A protein that presents a strand edge, acidic side chains and scattered nonpolar patches asks a binder to satisfy backbone, charge and shape at once. That was the problem posed by the phage ABA sandwich domain-containing protein, here the target of a nanobody.

Target sequence: MNDRELLELAARAAGMNIQRSRLDDPLHRDFLMNGEGVRNPGQCSFPWNPLTDDGDALRLAVTRGLVVTPDRENQRTLVSNSAGHEYCAIYWDQLGEMAATRLAITEAAAEIGKSMGGGE

Starting nanobody, numbered sequentially along the chain: EVQLLESGGGEVQPGGSLRLSCAASGFTGDIPLMSWYRQAPGKQREWVSTIYSGGSTYYAESVKGRFTISRDNAKNTLYLQMSSLRAEDTAVYYCATLESTPGPSGYREYISYWGQGTLVTVKP

Modelled complex:
């Protein structure tokens, strides 16, 4: 699954109103924009990327009730749900603690969003 | 077995350019991202740039605007075009990737793979 699909599925899991940035805006070219509840010019959307933003990742985990386990003994992050279903584990050796955790949260949320899209 | 083989390193004058390549082979799972890291003598390895399989690119602030990461998904080859090189860019550059494979019970595990590195030297 590519990162564009990953982020779109994670946004669906969060129930977010997400749109892609404009092609002629290099600051936001590849960001998803969250425009919830605001219609004023310049305030209708903001960048959203839980792969790179700690706050976006934390809010995603909170919104979906993800259980995030920083396993310091094994140097990895495990993400599961409250019922004990494990989604993934990512070791810290390549990305570091924070980036691995953001990826793990986003991957778990995307799996949830995939199931929300229904059957094919 | 997954193998990552870097090439393209060498000596260059300040302001010069180099293009690094990383040939990847042996993958059986999904490769969601590929990255470049570098390690200068006596320093810790630092992240340089990442490209996701969907094409989104990210850069460390120190290289933004000078380096361009790209990926040929058909060949599983990662590139780093380096321009406006500076003495502080001198380092061994490593290709790195994650492979996502299903574990028991549908659980997904992400495994890191690293190349052996290619030396870039920017002469003072």
């Amino acid at each position: 699954m590519n990162d564009r699909e990953l982020l779109e599925l994670a946004a669906r899991a969060a129930g977010m109103n997400i749109q892609r940035s404009r092609l002629d805006d290099p600051l936001h070219r590849d960001f998803l924009m969250n425009g919830e509840g605001v219609r004023n010019p310049g305030q209708c959307s903001f960048p959203w990327n839980p792969l790179t933003d700690d706050g976006d990742a934390l809010r995603l985990a909170v919104t979906r009730g993800l259980v995030v386990t920083p396993d310091r003994e094994n140097q990895r992050t495990l993400v599961s749900n409250s019922a004990g279903h494990e989604y993934c584990a990512i070791y810290w050796d390549q990305l570091g603690e924070m980036a691995a955790t953001r990826l793990a949260i986003t991957e778990a949320a995307a799996e949830i969003g995939k199931s929300m899209g229904g059957g094919e | 077995e997954v193998q990552l083989l870097e090439s393209g390193g060498g000596e260059v004058q300040p302001g010069g350019s180099l293009r690094l390549s990383c040939a990847a082979s042996g993958f059986t799972g999904d490769i969601p991202l590929m990255s470049w890291y570098r390690q200068a003598p006596g320093k810790q390895r630092e992240w340089v740039s990442t490209i996701y399989s969907g094409g989104s690119t990210y850069y460390a602030e120190s290289v933004k605007g000078r380096f361009t990461i790209s990926r040929d998904n058909a060949k599983n080859t990662l590139y780093l075009q380096m321009s406006s090189l500076r003495a502080e860019d001198t380092a061994v550059y490593y290709c790195a990737t994650l492979e996502s494979t299903p574990g028991p019970s549908g659980y997904r595990e992400y495994i890191s793979y690293w190349g052996q590195g290619t030396l870039v030297t920017v002469k003072p």

Every structure and effect on binding below came from computation, not experiment. Each candidate was made from the template, the best design up to that point.

The first candidate changed S to E at position 53 in CDR2 and Y to F at position 107 in CDR3. S53 had grazed target M1, N2 and D3, while Y107 lay along target E86 to A89. The predicted advantage went to the candidate, which became the template. E53 rested against target N2, and F107 additionally reached target L78, a nonpolar neighbor that may favor a ring without a hydroxyl. Either mutation could have been responsible.

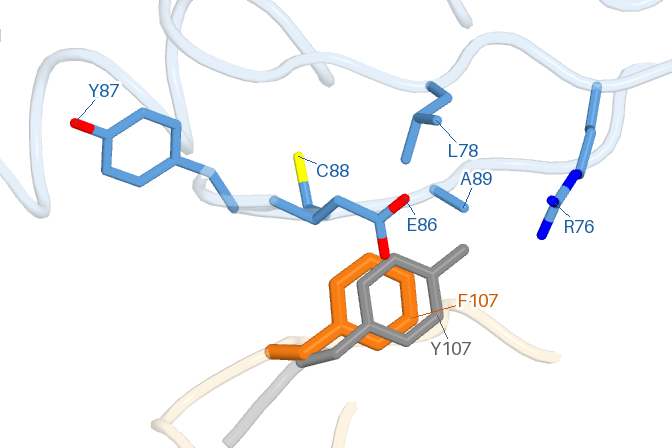
Y to F at position 107 beside target L78 and E86 to A89, with the old side chain gray, the new orange and the target's residues blue. Each close-up shows one of several predicted models, with close polar atoms joined by dashes; the text follows the consensus of the predictions, so the two can differ.

Next came L to I at position 33 in CDR1 and R to W at position 108. L33 had touched target L95; R108 paired its backbone with target Y87 and A89, near the like charge of target K114. The predicted outcome was a loss of affinity. W108 kept the pairing and hydrogen-bonded to target E111, but I33 scarcely reached target L95, and binder E109 lost its bond to target Y91. These losses perhaps outweighed any relief of repulsion.

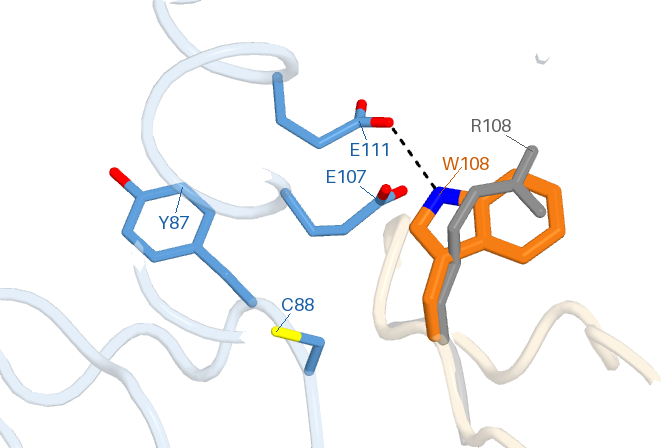
R to W at position 108, with target Y87, C88, E107 and E111.

T to H at position 97 was combined with Y to F at position 110. The T97 backbone had bonded to target Q94, while Y110 lay against target C88 and I90 and bonded to target A89 and E107. Computed binding was far worse than the template's. No reliable pose emerged to explain why.

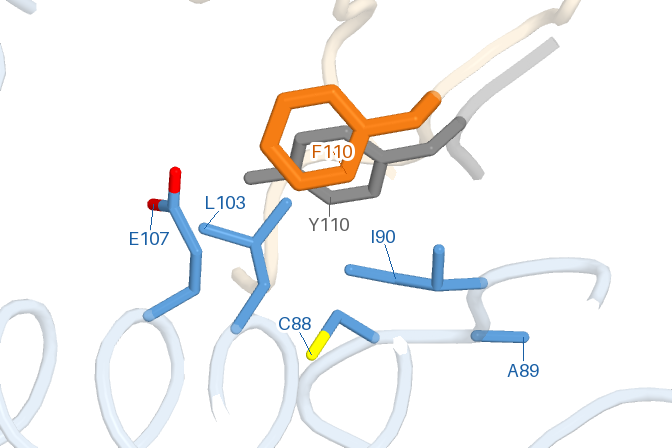
Y to F at position 110, overlaid on the earlier pose beside target C88, I90 and E107.

Another candidate carried G to N at position 54 and R to N at position 108. Both old residues had made backbone hydrogen bonds, G54 to target D3 and R4, and R108 to the target strand. The prediction strongly favored the template. The candidate could not be placed with confidence; possibly position 54 needed glycine's flexibility.

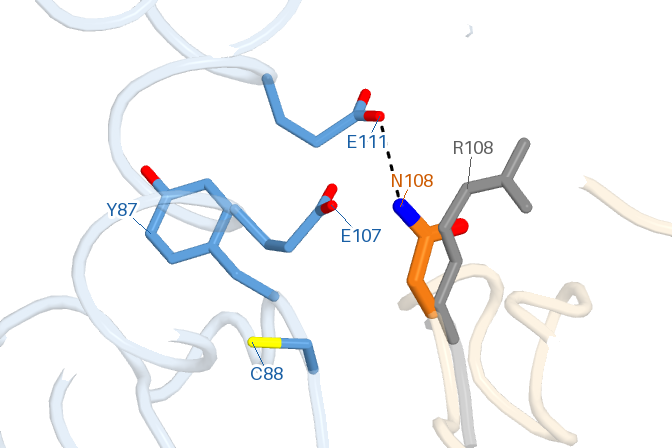
R to N at position 108, with target Y87, C88, E107 and E111.

S to T at position 56 accompanied Y to L at position 113. S56 had hydrogen-bonded to target D3, and Y113 only brushed target Q94. Predicted affinity was essentially unchanged, and the template stayed. T56 kept the bond, presumably through its own hydroxyl, and L113 remained peripheral.

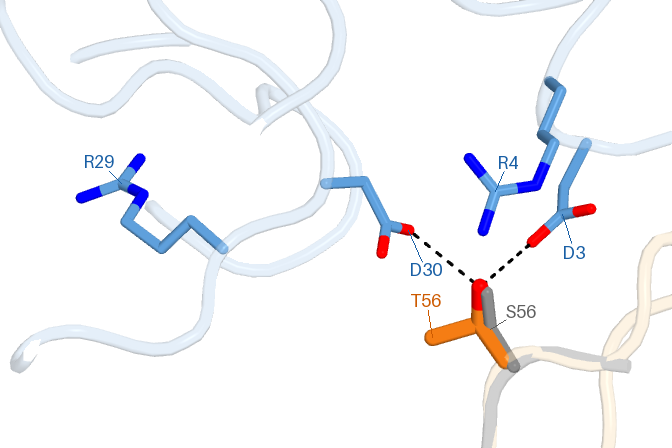
S to T at position 56, with target D3, R4, R29 and D30.

F to Y at position 107 and R to E at position 108 altered the ring beside target L78 and its strand-pairing neighbor. The computed interface was much poorer than the template's, with no dependable pose. Since the starting design had accommodated Y107, suspicion fell more on the charge reversal, despite the nearby positive charge of target K114.

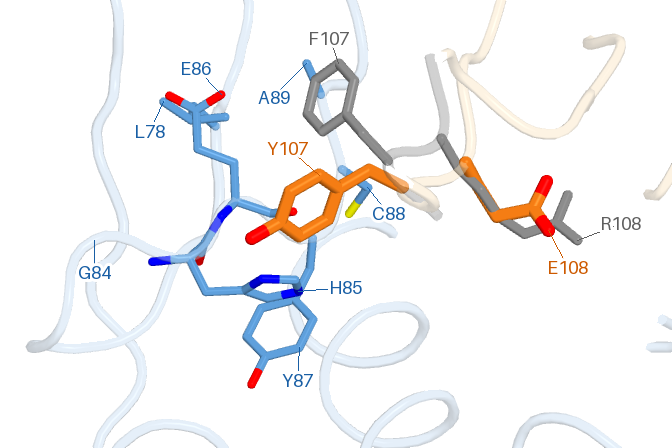
F to Y at position 107 and R to E at position 108, overlaid on the earlier pose beside target L78 and G84 to A89.

G to W at position 54 was paired with L to Y at position 98. G54 had bonded to target D3 and R4, and L98 leaned on target Q94 and L95. The template held the predicted advantage. W54 met target E5 and L6, while Y98 added target I90 and a bond to the backbone of target Y91. However, binder L33, Y52 and E53 each lost a contact, suggesting that the added bulk displaced its neighbors.

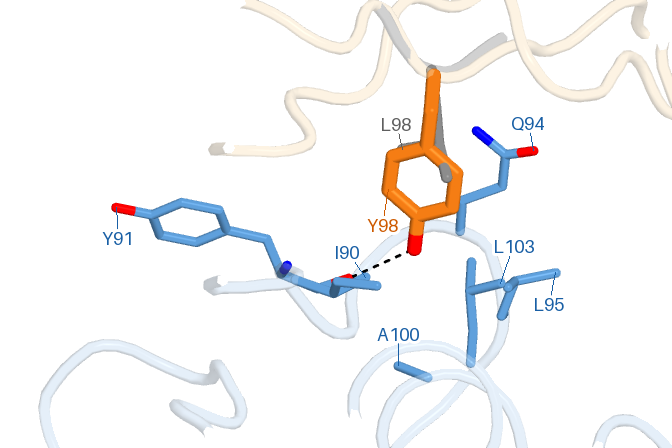
L to Y at position 98, with target I90, Y91, Q94 and L95.

S to M at position 35 and F to L at position 107 replaced a serine just touching target Q94 and the ring lying along the target strand. A large loss of affinity was predicted. The pose was uncertain, so crowding at position 35 and the loss of a flat ring remained conjectures.

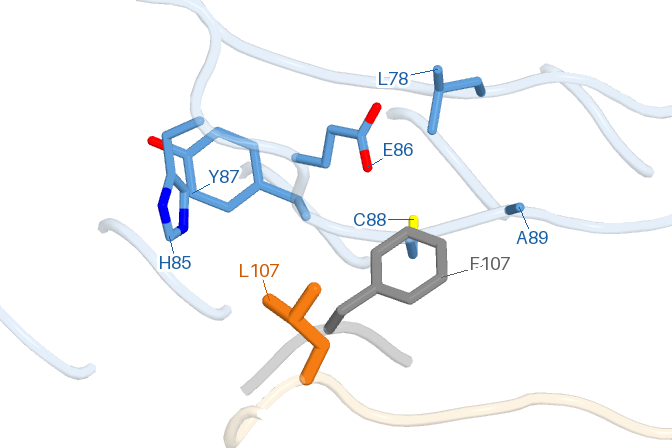
F to L at position 107, overlaid on the earlier pose beside target L78 and H85 to A89.

Y to F at position 110 was then tried with I to R at position 111. Y110 had hydrogen-bonded to target E107, whereas I111 had no steady partner. Computed binding improved on the template, and both mutations were carried forward. F110 gave up that bond but kept its packing and extended the backbone pairing to target Y91, which R111 also touched and bonded. Binder S35 and S112 gained bonds to target Q94, although L98 lost its packing. Fuller engagement of the strand plausibly helped, and H97 now seemed the likelier cause of the earlier loss involving F110.

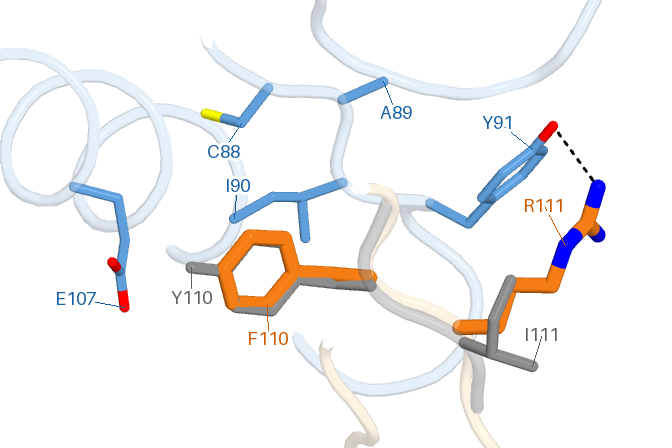
Y to F at position 110 and I to R at position 111, with target C88 to Y91 and E107.

S to E at position 56 came with A to P at position 96. S56 had bonded to target D3, and A96 sat against target Q94. The predicted advantage lay heavily with the template. No trustworthy pose was found, but glutamate could have repelled target D3, and proline could have distorted the base of CDR3.

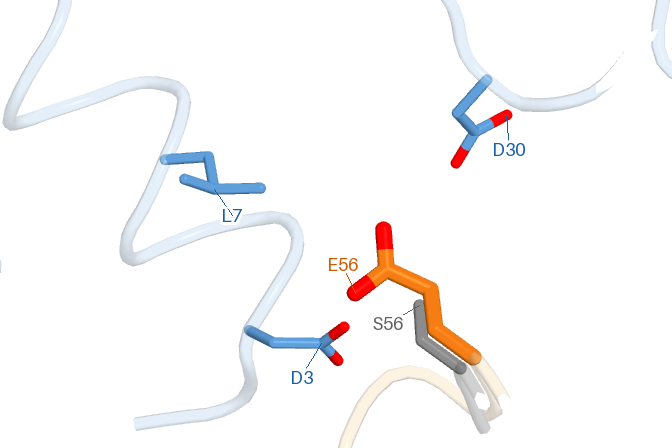
S to E at position 56, overlaid on the earlier pose beside target D3, L7 and D30.

S to N at position 56 and F to K at position 110 changed the same serine and the ring covering target C88, I90 and E107. Predicted affinity fell sharply. N56 still bonded to target D3, and K110 formed a salt bridge with target E107 but left target C88. Binder E53, G54 and Y58 also lost contacts. The ion pair apparently could not offset lost aromatic packing and a loosened CDR2.

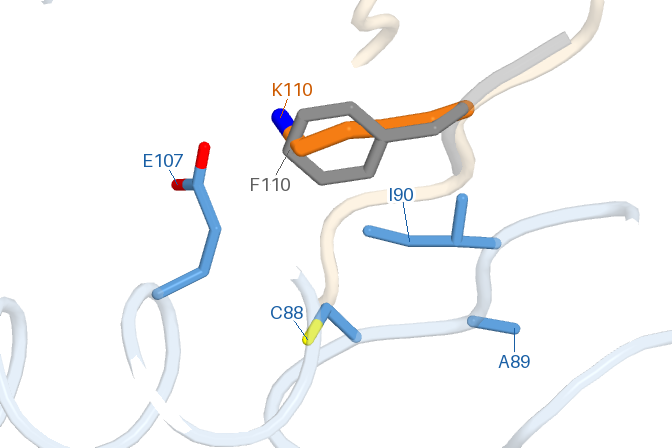
F to K at position 110, with target C88, A89, I90 and E107.

Y to K at position 52 was joined by S to L at position 112. Y52 had rested on target D3 and L51, and S112 bonded to target D93 and Q94. Modelled binding was far below the template's, and the pose was unresolved. Leucine's inability to form side-chain hydrogen bonds offered one possible reason.

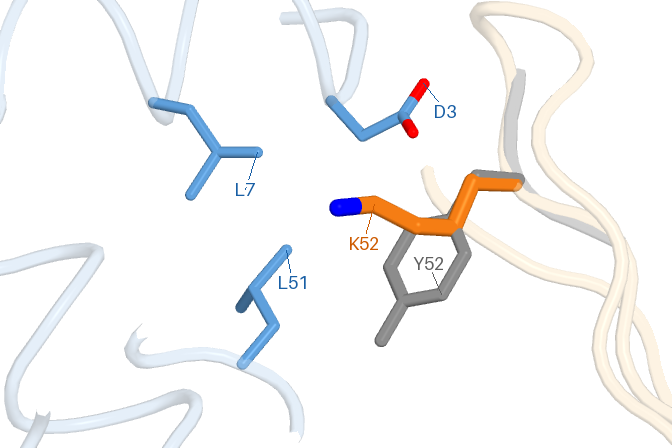
Y to K at position 52, overlaid on the earlier pose beside target D3, L7 and L51.

E to M at position 53 and F to V at position 110 replaced residues touching target N2 and the patch around target I90, respectively. The template was favored by a wide predicted margin. No convincing pose resulted, though valine may have been too short to span that patch.

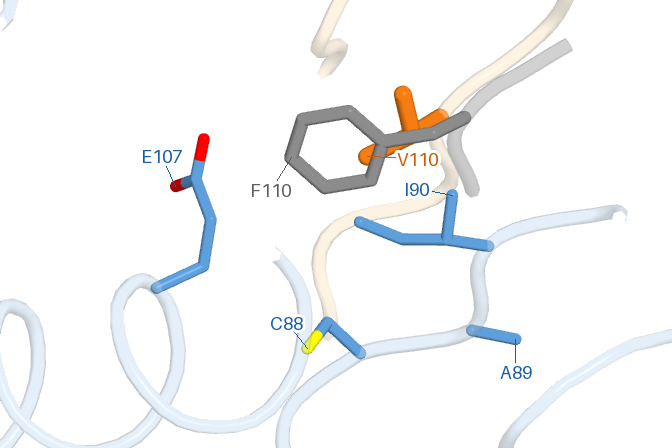
F to V at position 110, with target C88, A89, I90 and E107.

Y to R at position 52 was combined with S to N at position 105. Y52 had contacted target D3 and L51, while S105 skimmed target H85. The predicted outcome was a gain of affinity, making this the template. R52 formed a salt bridge with target D3, and E53 bonded to the backbone of target M1, although G54 lost its bond to target D3. With N105 still marginal, charge pairing was the likelier explanation.

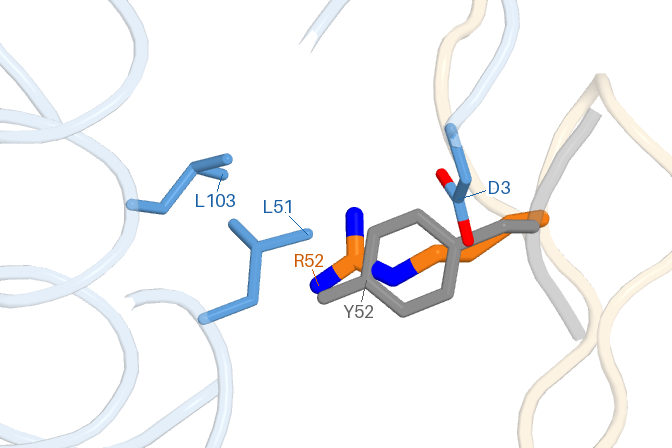
Y to R at position 52, with target D3, L51 and L103.

E to M at position 53 and F to M at position 107 changed the partners of target M1 and of the surface around target L78. Computed binding was worse than the template's. M53 touched target M1 and N2 without the hydrogen bond, M107 missed target L78, and binder E109 slipped off target Y91. A flexible chain probably covered the strand less well than a ring.

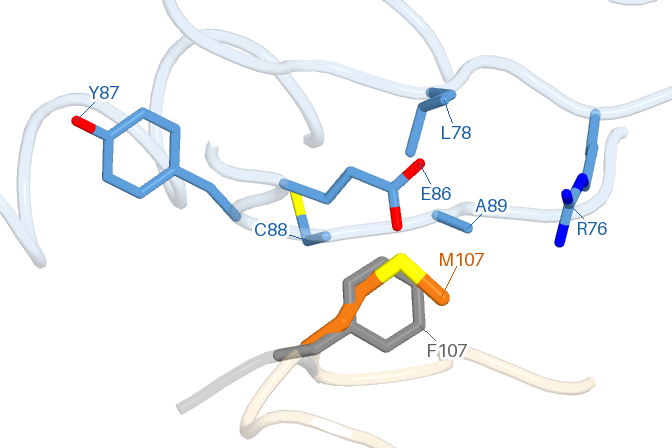
F to M at position 107, with target R76, L78 and E86 to A89.

E to S at position 53 and F to Y at position 110 restored the starting residues at the contacts with target M1 and I90. The predicted advantage stayed with the template. S53 kept the bond to target M1, and Y110 regained one to target E107, so the contacts did not explain the decline.

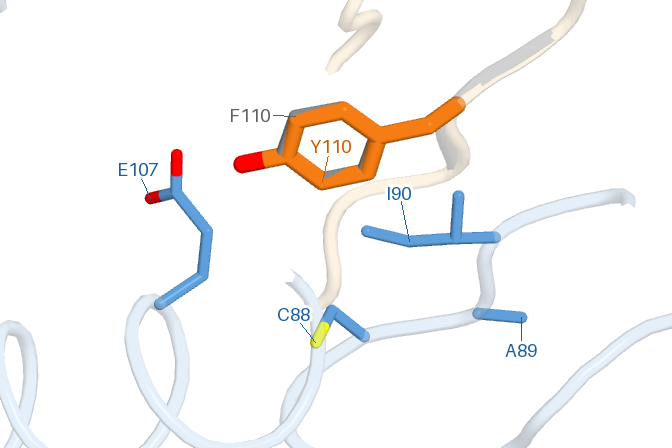
F to Y at position 110, with target C88, A89, I90 and E107.

The best design overall therefore carried R52, E53, N105, F107, F110 and R111. Its interface was confidently modelled, and its predicted binding was far better than that of the starting nanobody.

Final sequence: EVQLLESGGGEVQPGGSLRLSCAASGFTGDIPLMSWYRQAPGKQREWVSTIREGGSTYYAESVKGRFTISRDNAKNTLYLQMSSLRAEDTAVYYCATLESTPGPNGFREFRSYWGQGTLVTVKP

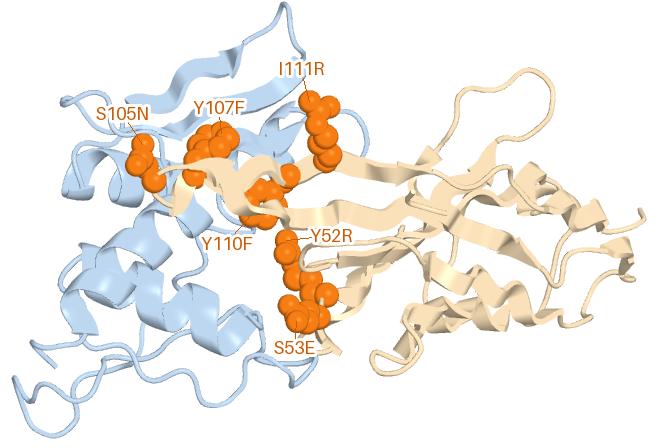
The final complex, with the target pale blue, the binder pale orange and the mutated side chains as orange spheres.

The predictions favored a CDR3 whose backbone paired with target Y87, A89 and Y91 through positions 108 and 110, with phenylalanines at 107 and 110 covering the adjacent surface and arginine at 111 against target Y91. In CDR2 they favored arginine at 52 and a small hydroxyl side chain at 56 facing target D3, alongside E53 and G54. Binder S35, Y37, T97, S112 and W114 supplied hydrogen bonds to the target loop at D93 and Q94, with L33 against target L95.

Because mutations came in pairs, the cautions were tentative. The disfavored candidates included those with nonaromatic residues at 107 or 110, replacements for R108, an acid at 56, or larger side chains at 54 and around target Q94. New hydrogen bonds and salt bridges did not by themselves ensure better predicted binding.